A nanobody against a hydrogenase formation chaperone

The surface covered by the binder was made of beta strands, a helix and several loops, one at the very start of the chain. It belonged to a HypC/HybG/HupF family hydrogenase formation chaperone from a species of Demequina, and the binder was a nanobody of 112 residues.

Target sequence: MCLGEIGRVESVDADGRLSVRVGARLRDAAALIPGVVPTPGTWVLINSGIVLEELEPERARDALEIRHAWHLQEPMEVAS

Starting nanobody: EVQLVESGGGLVQAGGSLRLSCVASGISVDSSVLAWYRQPPGNERDWVATIGRLATLYADSVKGRFTVSRDNAKNTLYLQMNSLEPEDTATYYCWDLFDNIWGQGTLVTVSS

A model of the two together, with the target as the first chain:
Amino acid sequence: MCLGEIGRVESVDADGRLSVRVGARLRDAAALIPGVVPTPGTWVLINSGIVLEELEPERARDALEIRHAWHLQEPMEVAS
Amino acid sequence: EVQLVESGGGLVQAGGSLRLSCVASGISVDSSVLAWYRQPPGNERDWVATIGRLATLYADSVKGRFTVSRDNAKNTLYLQMNSLEPEDTATYYCWDLFDNIWGQGTLVTVSS
């Protein structure tokens, strides 16, 4: 919730609002710095509908792998 | 190896100011997404602020009073806390979002 989401910009409208693909979901986001609006295809970190960072593809891949590994490493064992 | 070390906590009177430091090693504060969290005594951690290159976000409870900044020369993240209130009493942690690394924390106590 406070961590943010990593996704890829899918579209940007005329007002500079972004649609960001996060897994199977689309999220609305805004870039707060005029003239610094990520383009479609760019990886971004968003939180509370705000773009916090543009990510190089390698950085985004590494971060997603870590997040995926943490999710997979958190056991689904209810008996533990 | 990534390490974060917080410092600057202490006892301060309500209405006062305090600046916390988070010294990073193994990463550059300039190219990382970093956050401040706090844990009041007997409570869960609360988000305070997150800084990235394109935006800095603050919790509503600290907006206008707290400011996050970076010092690239010292590889340090700062939290400037002004107009402190007793409710700001907590252990403050810095956190590296990409590496999921926390510092050990620094205690801030605000007395009336």

All structures and binding changes described here were computed, and none was observed in an experiment. Residues are numbered sequentially along each chain, without an antibody numbering scheme. Every trial altered the nanobody and was compared with the running best, which only an improved variant replaced.

Trial 1. Two swaps were made in CDR2, arginine 53 to valine and alanine 55 to tyrosine. Arg53 had made backbone hydrogen bonds to the target's Leu52 and Glu53 and a salt bridge with that glutamate, while Ala55 had rested on Leu52. Predicted affinity decreased. The variant could not be placed reliably on the target. Valine cannot form the salt bridge and tyrosine needs more room, but neither effect was isolated.

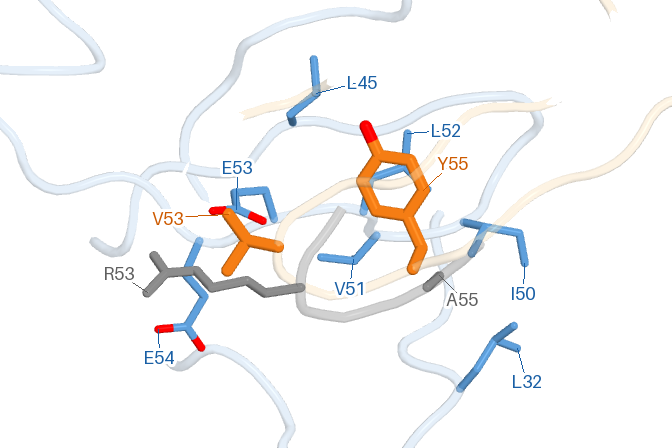
Arginine 53 to valine and alanine 55 to tyrosine, laid onto the earlier pose near target Val51, Leu52 and Glu53, with old side chains gray, new ones orange and target residues blue. These views use one predicted model apiece and draw its polar contacts as dashes; some don't hold up in repeat predictions, and the text doesn't count them.

Trial 2. Threonine 50 to phenylalanine and glycine 52 to lysine in CDR2 were combined with leucine 97 to asparagine in CDR3. Thr50 had grazed the target's Cys2 and Leu52, Gly52 had grazed Leu52 and Glu53, and Leu97 had lain against Leu3 and Leu45. The set was predicted to destabilize the complex, and no dependable pose emerged. Crowding in CDR2, or a polar amide between two target leucines, may have been responsible.

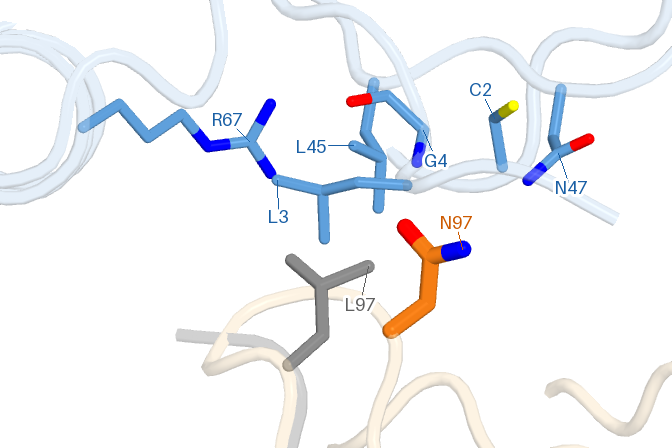
Leucine 97 to asparagine, near target Leu3 and Leu45.

Trial 3. The swaps were threonine 50 to alanine and, in CDR3, asparagine 100 to tyrosine. Thr50 had only brushed the target, and Asn100 had touched Trp70 of the target's helix. Predicted affinity increased greatly, giving a new running best. Tyr100 reached the target's Leu3, Ile66, Trp70 and Leu72, while Ala50 remained peripheral. The nanobody's framework Tyr37 gained contact with Met1 and Leu3 and a hydrogen bond to the Cys2 backbone, although Leu97 lost the target's Leu45 and Phe98 lost Ala63. The new ring probably suited that hydrophobic cluster, but this trial alone could not divide the credit.

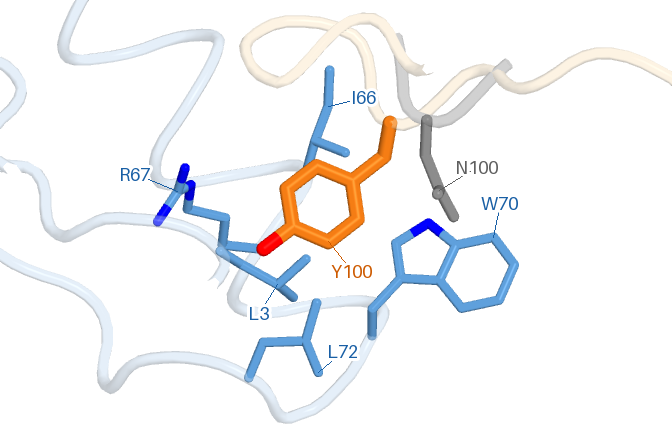
Asparagine 100 to tyrosine, among target Leu3, Ile66, Trp70 and Leu72.

Trial 4. Tyrosine 100 to asparagine removed the ring that had joined the target's Leu3, Ile66, Trp70 and Leu72. The variant was far inferior by the score, and its placement was uncertain. Since Ala50 was still present, the earlier gain evidently depended on tyrosine in this setting.

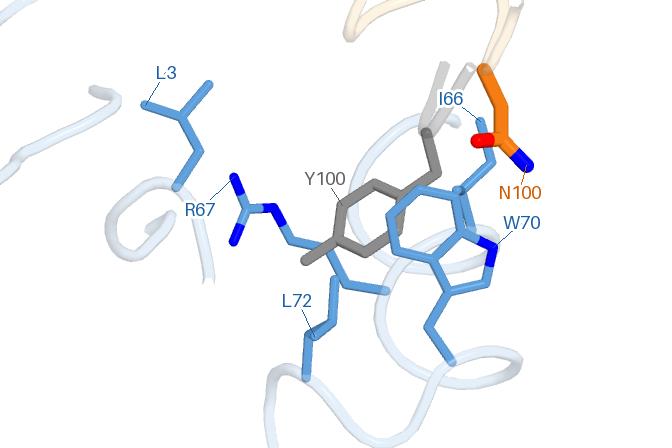
Tyrosine 100 to asparagine, near target Ile66, Trp70 and Leu72.

Trial 5. Leucine 57 to tyrosine changed a CDR2 residue that had nestled against the target's Asn47, Ile50 and Leu52. It was predicted to diminish binding severely, and the model settled on no clear arrangement. A long, rigid ring probably fitted this patch less well than the compact branch of leucine.

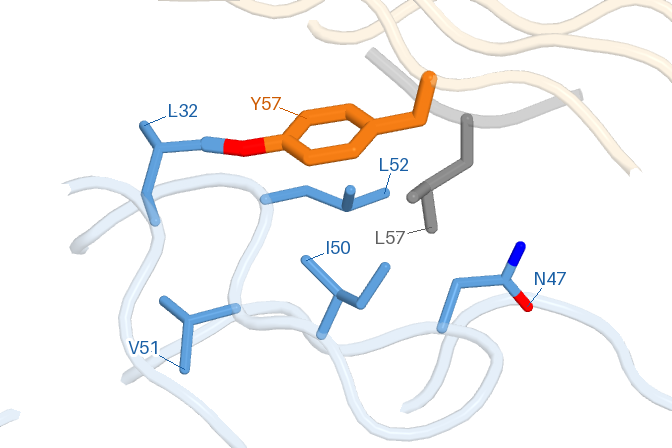
Leucine 57 to tyrosine, beside target Asn47, Ile50 and Leu52.

Trial 6. Arginine 53 to isoleucine was paired with phenylalanine 98 to aspartate in CDR3. Arg53 had bonded to the target's strand at Leu52 and Glu53, and Phe98 had covered Leu45, Glu53, Leu55 and Arg59. Predicted affinity decreased sharply, with no trustworthy pose. The pair removed a positive charge and added a negative one near the target's Glu53, and it also gave up a large nonpolar surface. Either swap could have done the harm.

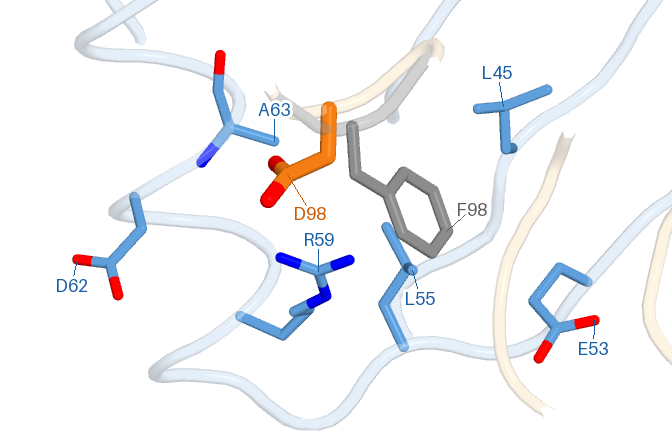
Phenylalanine 98 to aspartate, laid onto the earlier pose near target Leu45, Glu53, Leu55 and Arg59.

Trial 7. Serine 32 to asparagine and valine 33 to phenylalanine in CDR1 accompanied leucine 97 to proline. Ser32 had skimmed the target's Arg59, Val33 had met Leu45 and Glu53, and Leu97 had touched Leu3 while its backbone hydrogen-bonded to Arg67. Together they were predicted to destabilize the complex greatly, leaving the binding mode unresolved. Phenylalanine may have been too bulky, or proline may have distorted CDR3.

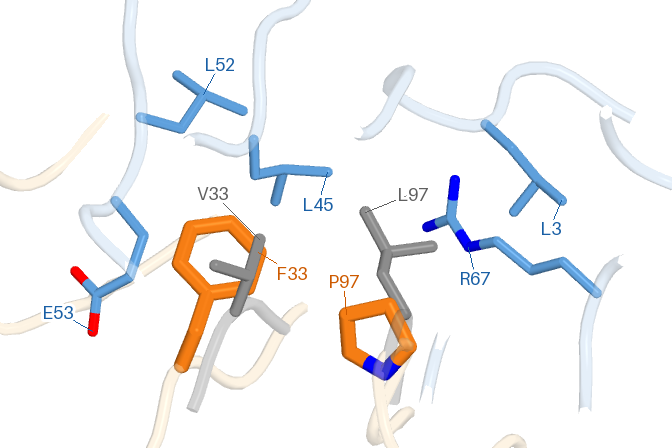
Valine 33 to phenylalanine and leucine 97 to proline, near target Leu3, Leu45, Glu53 and Arg67.

Trial 8. The single swap was leucine 54 to lysine in CDR2. Leu54 had lain along the target's Val51, Leu52 and Glu53, pairing backbone to backbone with Leu52. By the score, the variant was much inferior, and it had no convincing placement. Despite the nearby glutamate, the position appeared to need nonpolar packing more than a positive charge.

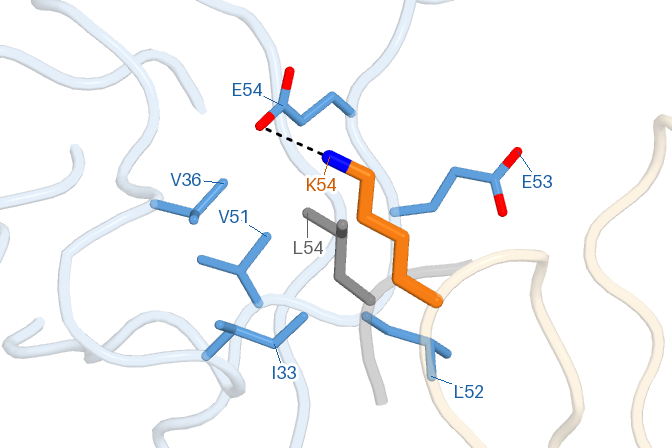
Leucine 54 to lysine, near target Val51, Leu52 and Glu53.

Trial 9. Valine 33 to alanine shortened a side chain that had pressed on the target's Leu45 and Glu53. The swap was predicted to boost binding and entered the running best. Ala33 itself hardly reached Leu45, but the nanobody's Leu54 gained the target's Ile33, and Leu97 recovered Leu45. The smaller residue probably let the neighboring loops settle more closely.

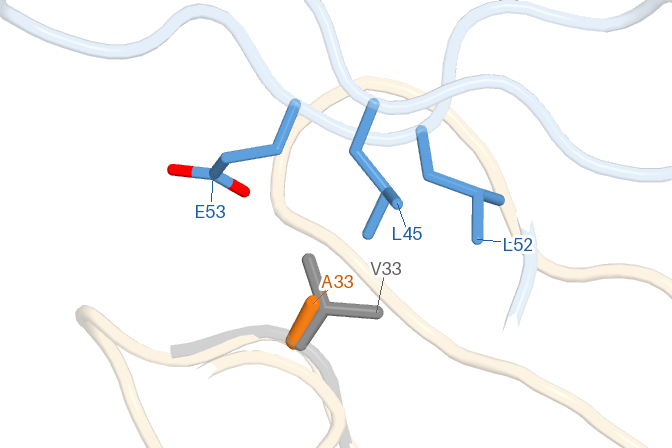
Valine 33 to alanine, facing target Leu45 and Glu53.

Trial 10. Tyrosine 100 to asparagine was tried again, now with Ala33 in place. The tyrosine still touched the target's Leu3, Ile66, Trp70 and Leu72. A large decrease in predicted affinity followed. Asn100 retained only Trp70, and a new hydrogen bond from the nanobody's Ser31 backbone to the target's Arg59 apparently did not offset the lost packing in this background.

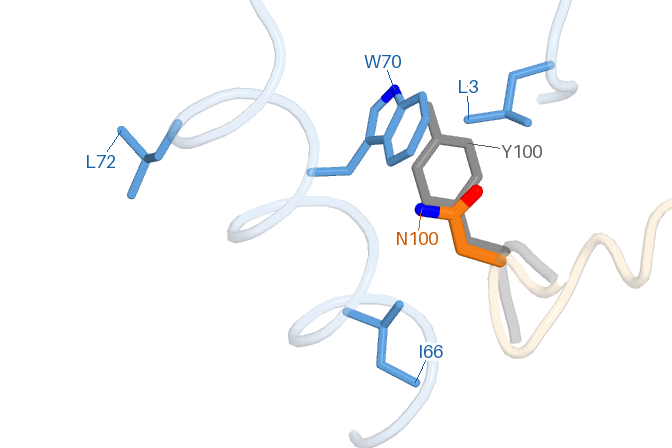
Tyrosine 100 to asparagine, with target Leu3, Ile66, Trp70 and Leu72.

Trial 11. Three swaps came together: arginine 53 to serine, alanine 55 to tyrosine and phenylalanine 98 to leucine. Arg53 had held the target's Leu52 and Glu53, Ala55 had touched Leu52, and Phe98 had spanned Leu45, Glu53, Leu55 and Arg59. The combination was predicted to diminish binding greatly. Tyr55 made many new contacts, around the target's Ala31 to Ile33, Ile50 and Val51, and Leu98 reached Ala63. Ser53 still hydrogen-bonded to Glu53, but the salt bridge vanished, and both Ser53 and Leu54 lost their backbone pairing with Leu52. That disruption probably outweighed the added contacts.

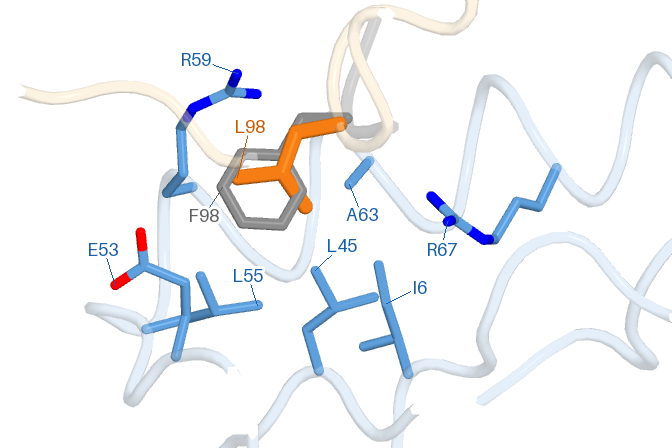
Phenylalanine 98 to leucine, near target Leu45, Leu55, Arg59 and Ala63.

Trial 12. Arginine 53 to lysine exchanged one basic residue for another, where arginine had supplied backbone bonds to the target's Leu52 and Glu53 and a salt bridge to the latter. Predicted affinity was essentially unchanged, so the running best kept arginine. Lys53 preserved the backbone bonds but lost the salt bridge and the packing on Glu53, which suggested that the backbone bonds mattered more.

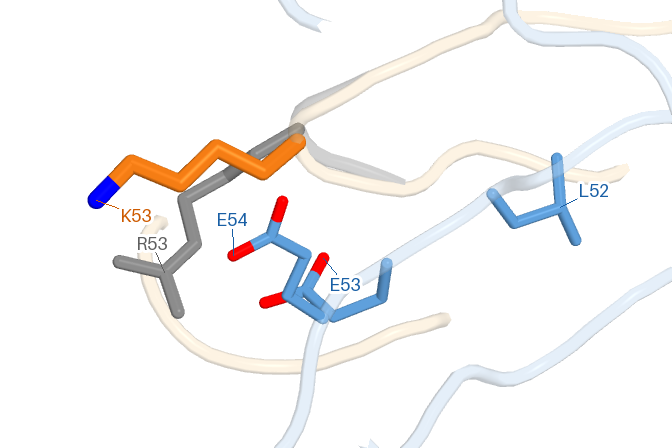
Arginine 53 to lysine, alongside target Leu52 and Glu53.

Trial 13. Phenylalanine 98 to leucine was made alone, replacing the ring that lay over the target's Leu45, Glu53, Leu55 and Arg59. It was predicted to stabilize the complex and was carried forward. Leu98 left Leu45 and Glu53, kept Leu55 and Arg59, and added Ala63. A branched aliphatic side chain seemed to fit better against the helix, so the loss in trial 11 more likely arose in CDR2.

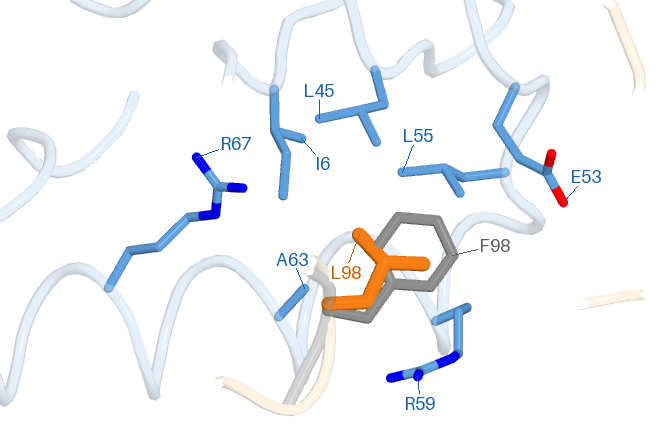
Phenylalanine 98 to leucine, with target Glu53, Leu55, Arg59 and Ala63.

Trial 14. Leucine 54 to isoleucine moved the branch point of a side chain that by then touched the target's Ile33 and the stretch from Val51 to Glu54. The isomer was inferior by the score. Ile54 kept Val51, Leu52 and the backbone pairing, but lost Ile33, Glu53 and Glu54. Shape, as well as hydrophobicity, appeared to matter here.

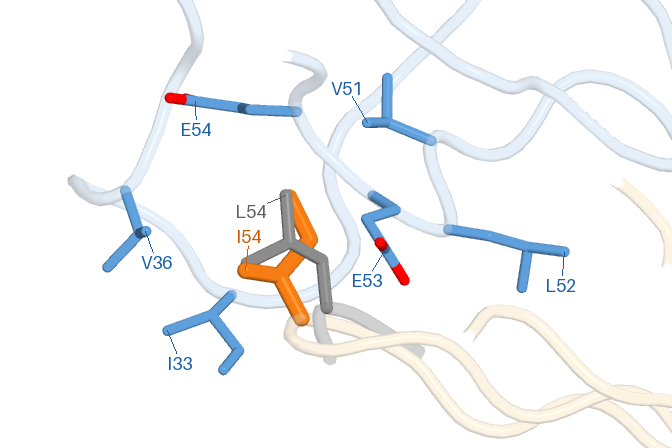
Leucine 54 to isoleucine, near target Ile33, Val51 and Leu52.

Trial 15. Arginine 53 to lysine was combined with tryptophan 95 to tyrosine and tyrosine 100 to asparagine, both in CDR3. Arg53 had lain along the target's Leu52 and Glu53, now without a salt bridge. Trp95 and Tyr100 had both touched Met1 and Leu3, and Tyr100 also Ile66, Trp70 and Leu72. Predicted affinity increased, and all three swaps joined the running best. Lys53 kept arginine's contacts, Tyr95 kept Leu3, and Asn100 touched only Ile66. Elsewhere, the nanobody's Tyr37, Trp47 and Leu98 gained the target's Leu3, Asn47 and Ile6, respectively. Repacking may have made the ring at 100 dispensable, but the contacts did not fully explain why a twice unfavorable swap was now tolerated.

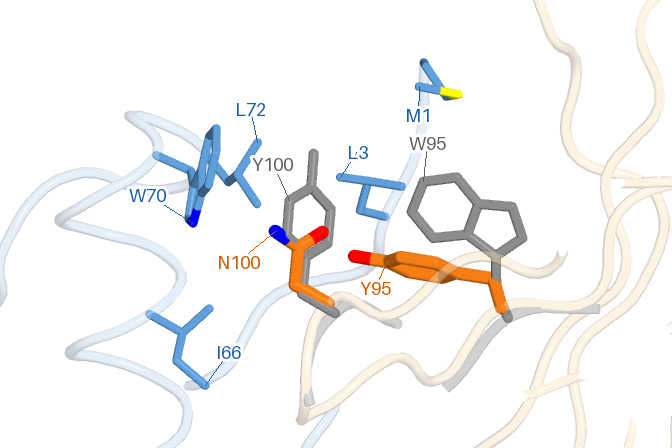
Tryptophan 95 to tyrosine and tyrosine 100 to asparagine, near target Met1, Leu3, Ile66 and Trp70.

Trial 16. The swaps were alanine 33 to isoleucine, leucine 97 to threonine and leucine 98 to valine. Ala33 had lightly met the target's Leu45 and Glu53, Leu97 had engaged Leu3, Leu45 and Arg67, and Leu98 had reached Ile6, Leu55, Arg59 and Ala63. The set was predicted to destabilize the complex markedly. The nanobody's Ile33 pressed on Leu45, Leu52 and Glu53, but Thr97 lost Leu3, Val98 kept only Arg59, and Trp47 left Asn47. The shorter CDR3 side chains probably underfilled their sites, and bulk at 33 may have added to the loss.

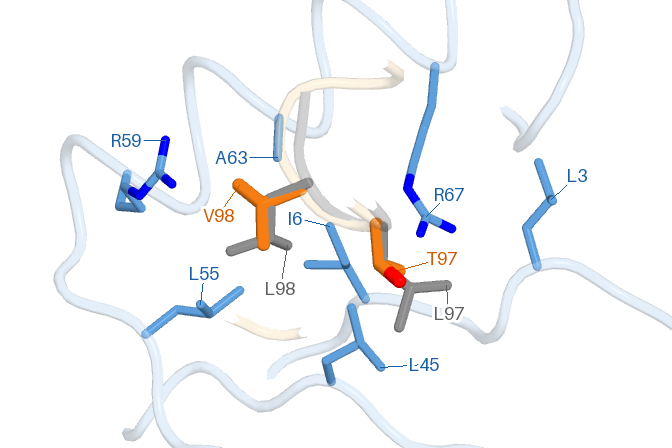
Leucine 97 to threonine and leucine 98 to valine, near target Leu3, Leu45, Leu55 and Arg59.

The best design overall came from trial 15. It differed from the start by Ala33, Ala50, Lys53, Tyr95 and Leu98, was far superior to it by the score, and had a confidently modelled interface.

Final nanobody: EVQLVESGGGLVQAGGSLRLSCVASGISVDSSALAWYRQPPGNERDWVAAIGKLATLYADSVKGRFTVSRDNAKNTLYLQMNSLEPEDTATYYCYDLLDNIWGQGTLVTVSS

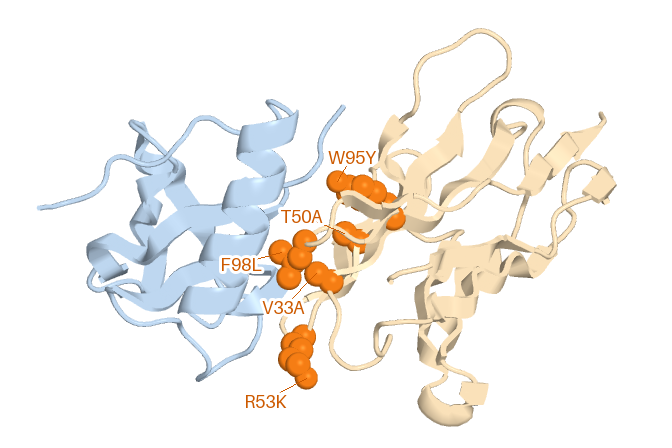
The whole final complex, with the target pale blue, the nanobody pale orange and the side chains that differ from the start as orange spheres.

For this target, the predictions favored a CDR2 whose residues 53 and 54 paired through their backbones with the target's Leu52. Arginine or lysine served at 53, and leucine was preferred at both 54 and 57. In CDR3, they favored leucine at 98, between the target's Ile6, Leu55 and helix, and every variant that replaced Leu97 over Leu3 and Leu45 fared worse, though always with other swaps. The nanobody's Tyr37, Tyr95 and Trp102 covered the target's amino terminus in the final model, and Asp99 formed a salt bridge with Arg59, but none was tested alone. Alanine suited position 33 and was accepted at 50. Position 100 depended on context, needing tyrosine over asparagine in the earlier backgrounds but not in the final one.

The predictions argued against lysine or isoleucine at 54 and tyrosine at 57. Less certainly, because the swaps came in groups, they disfavored bulk at 33, 50, 52 and 55, uncharged residues at 53, and short or acidic side chains at 98. Added contacts did not help when the pairing with the target's strand was lost.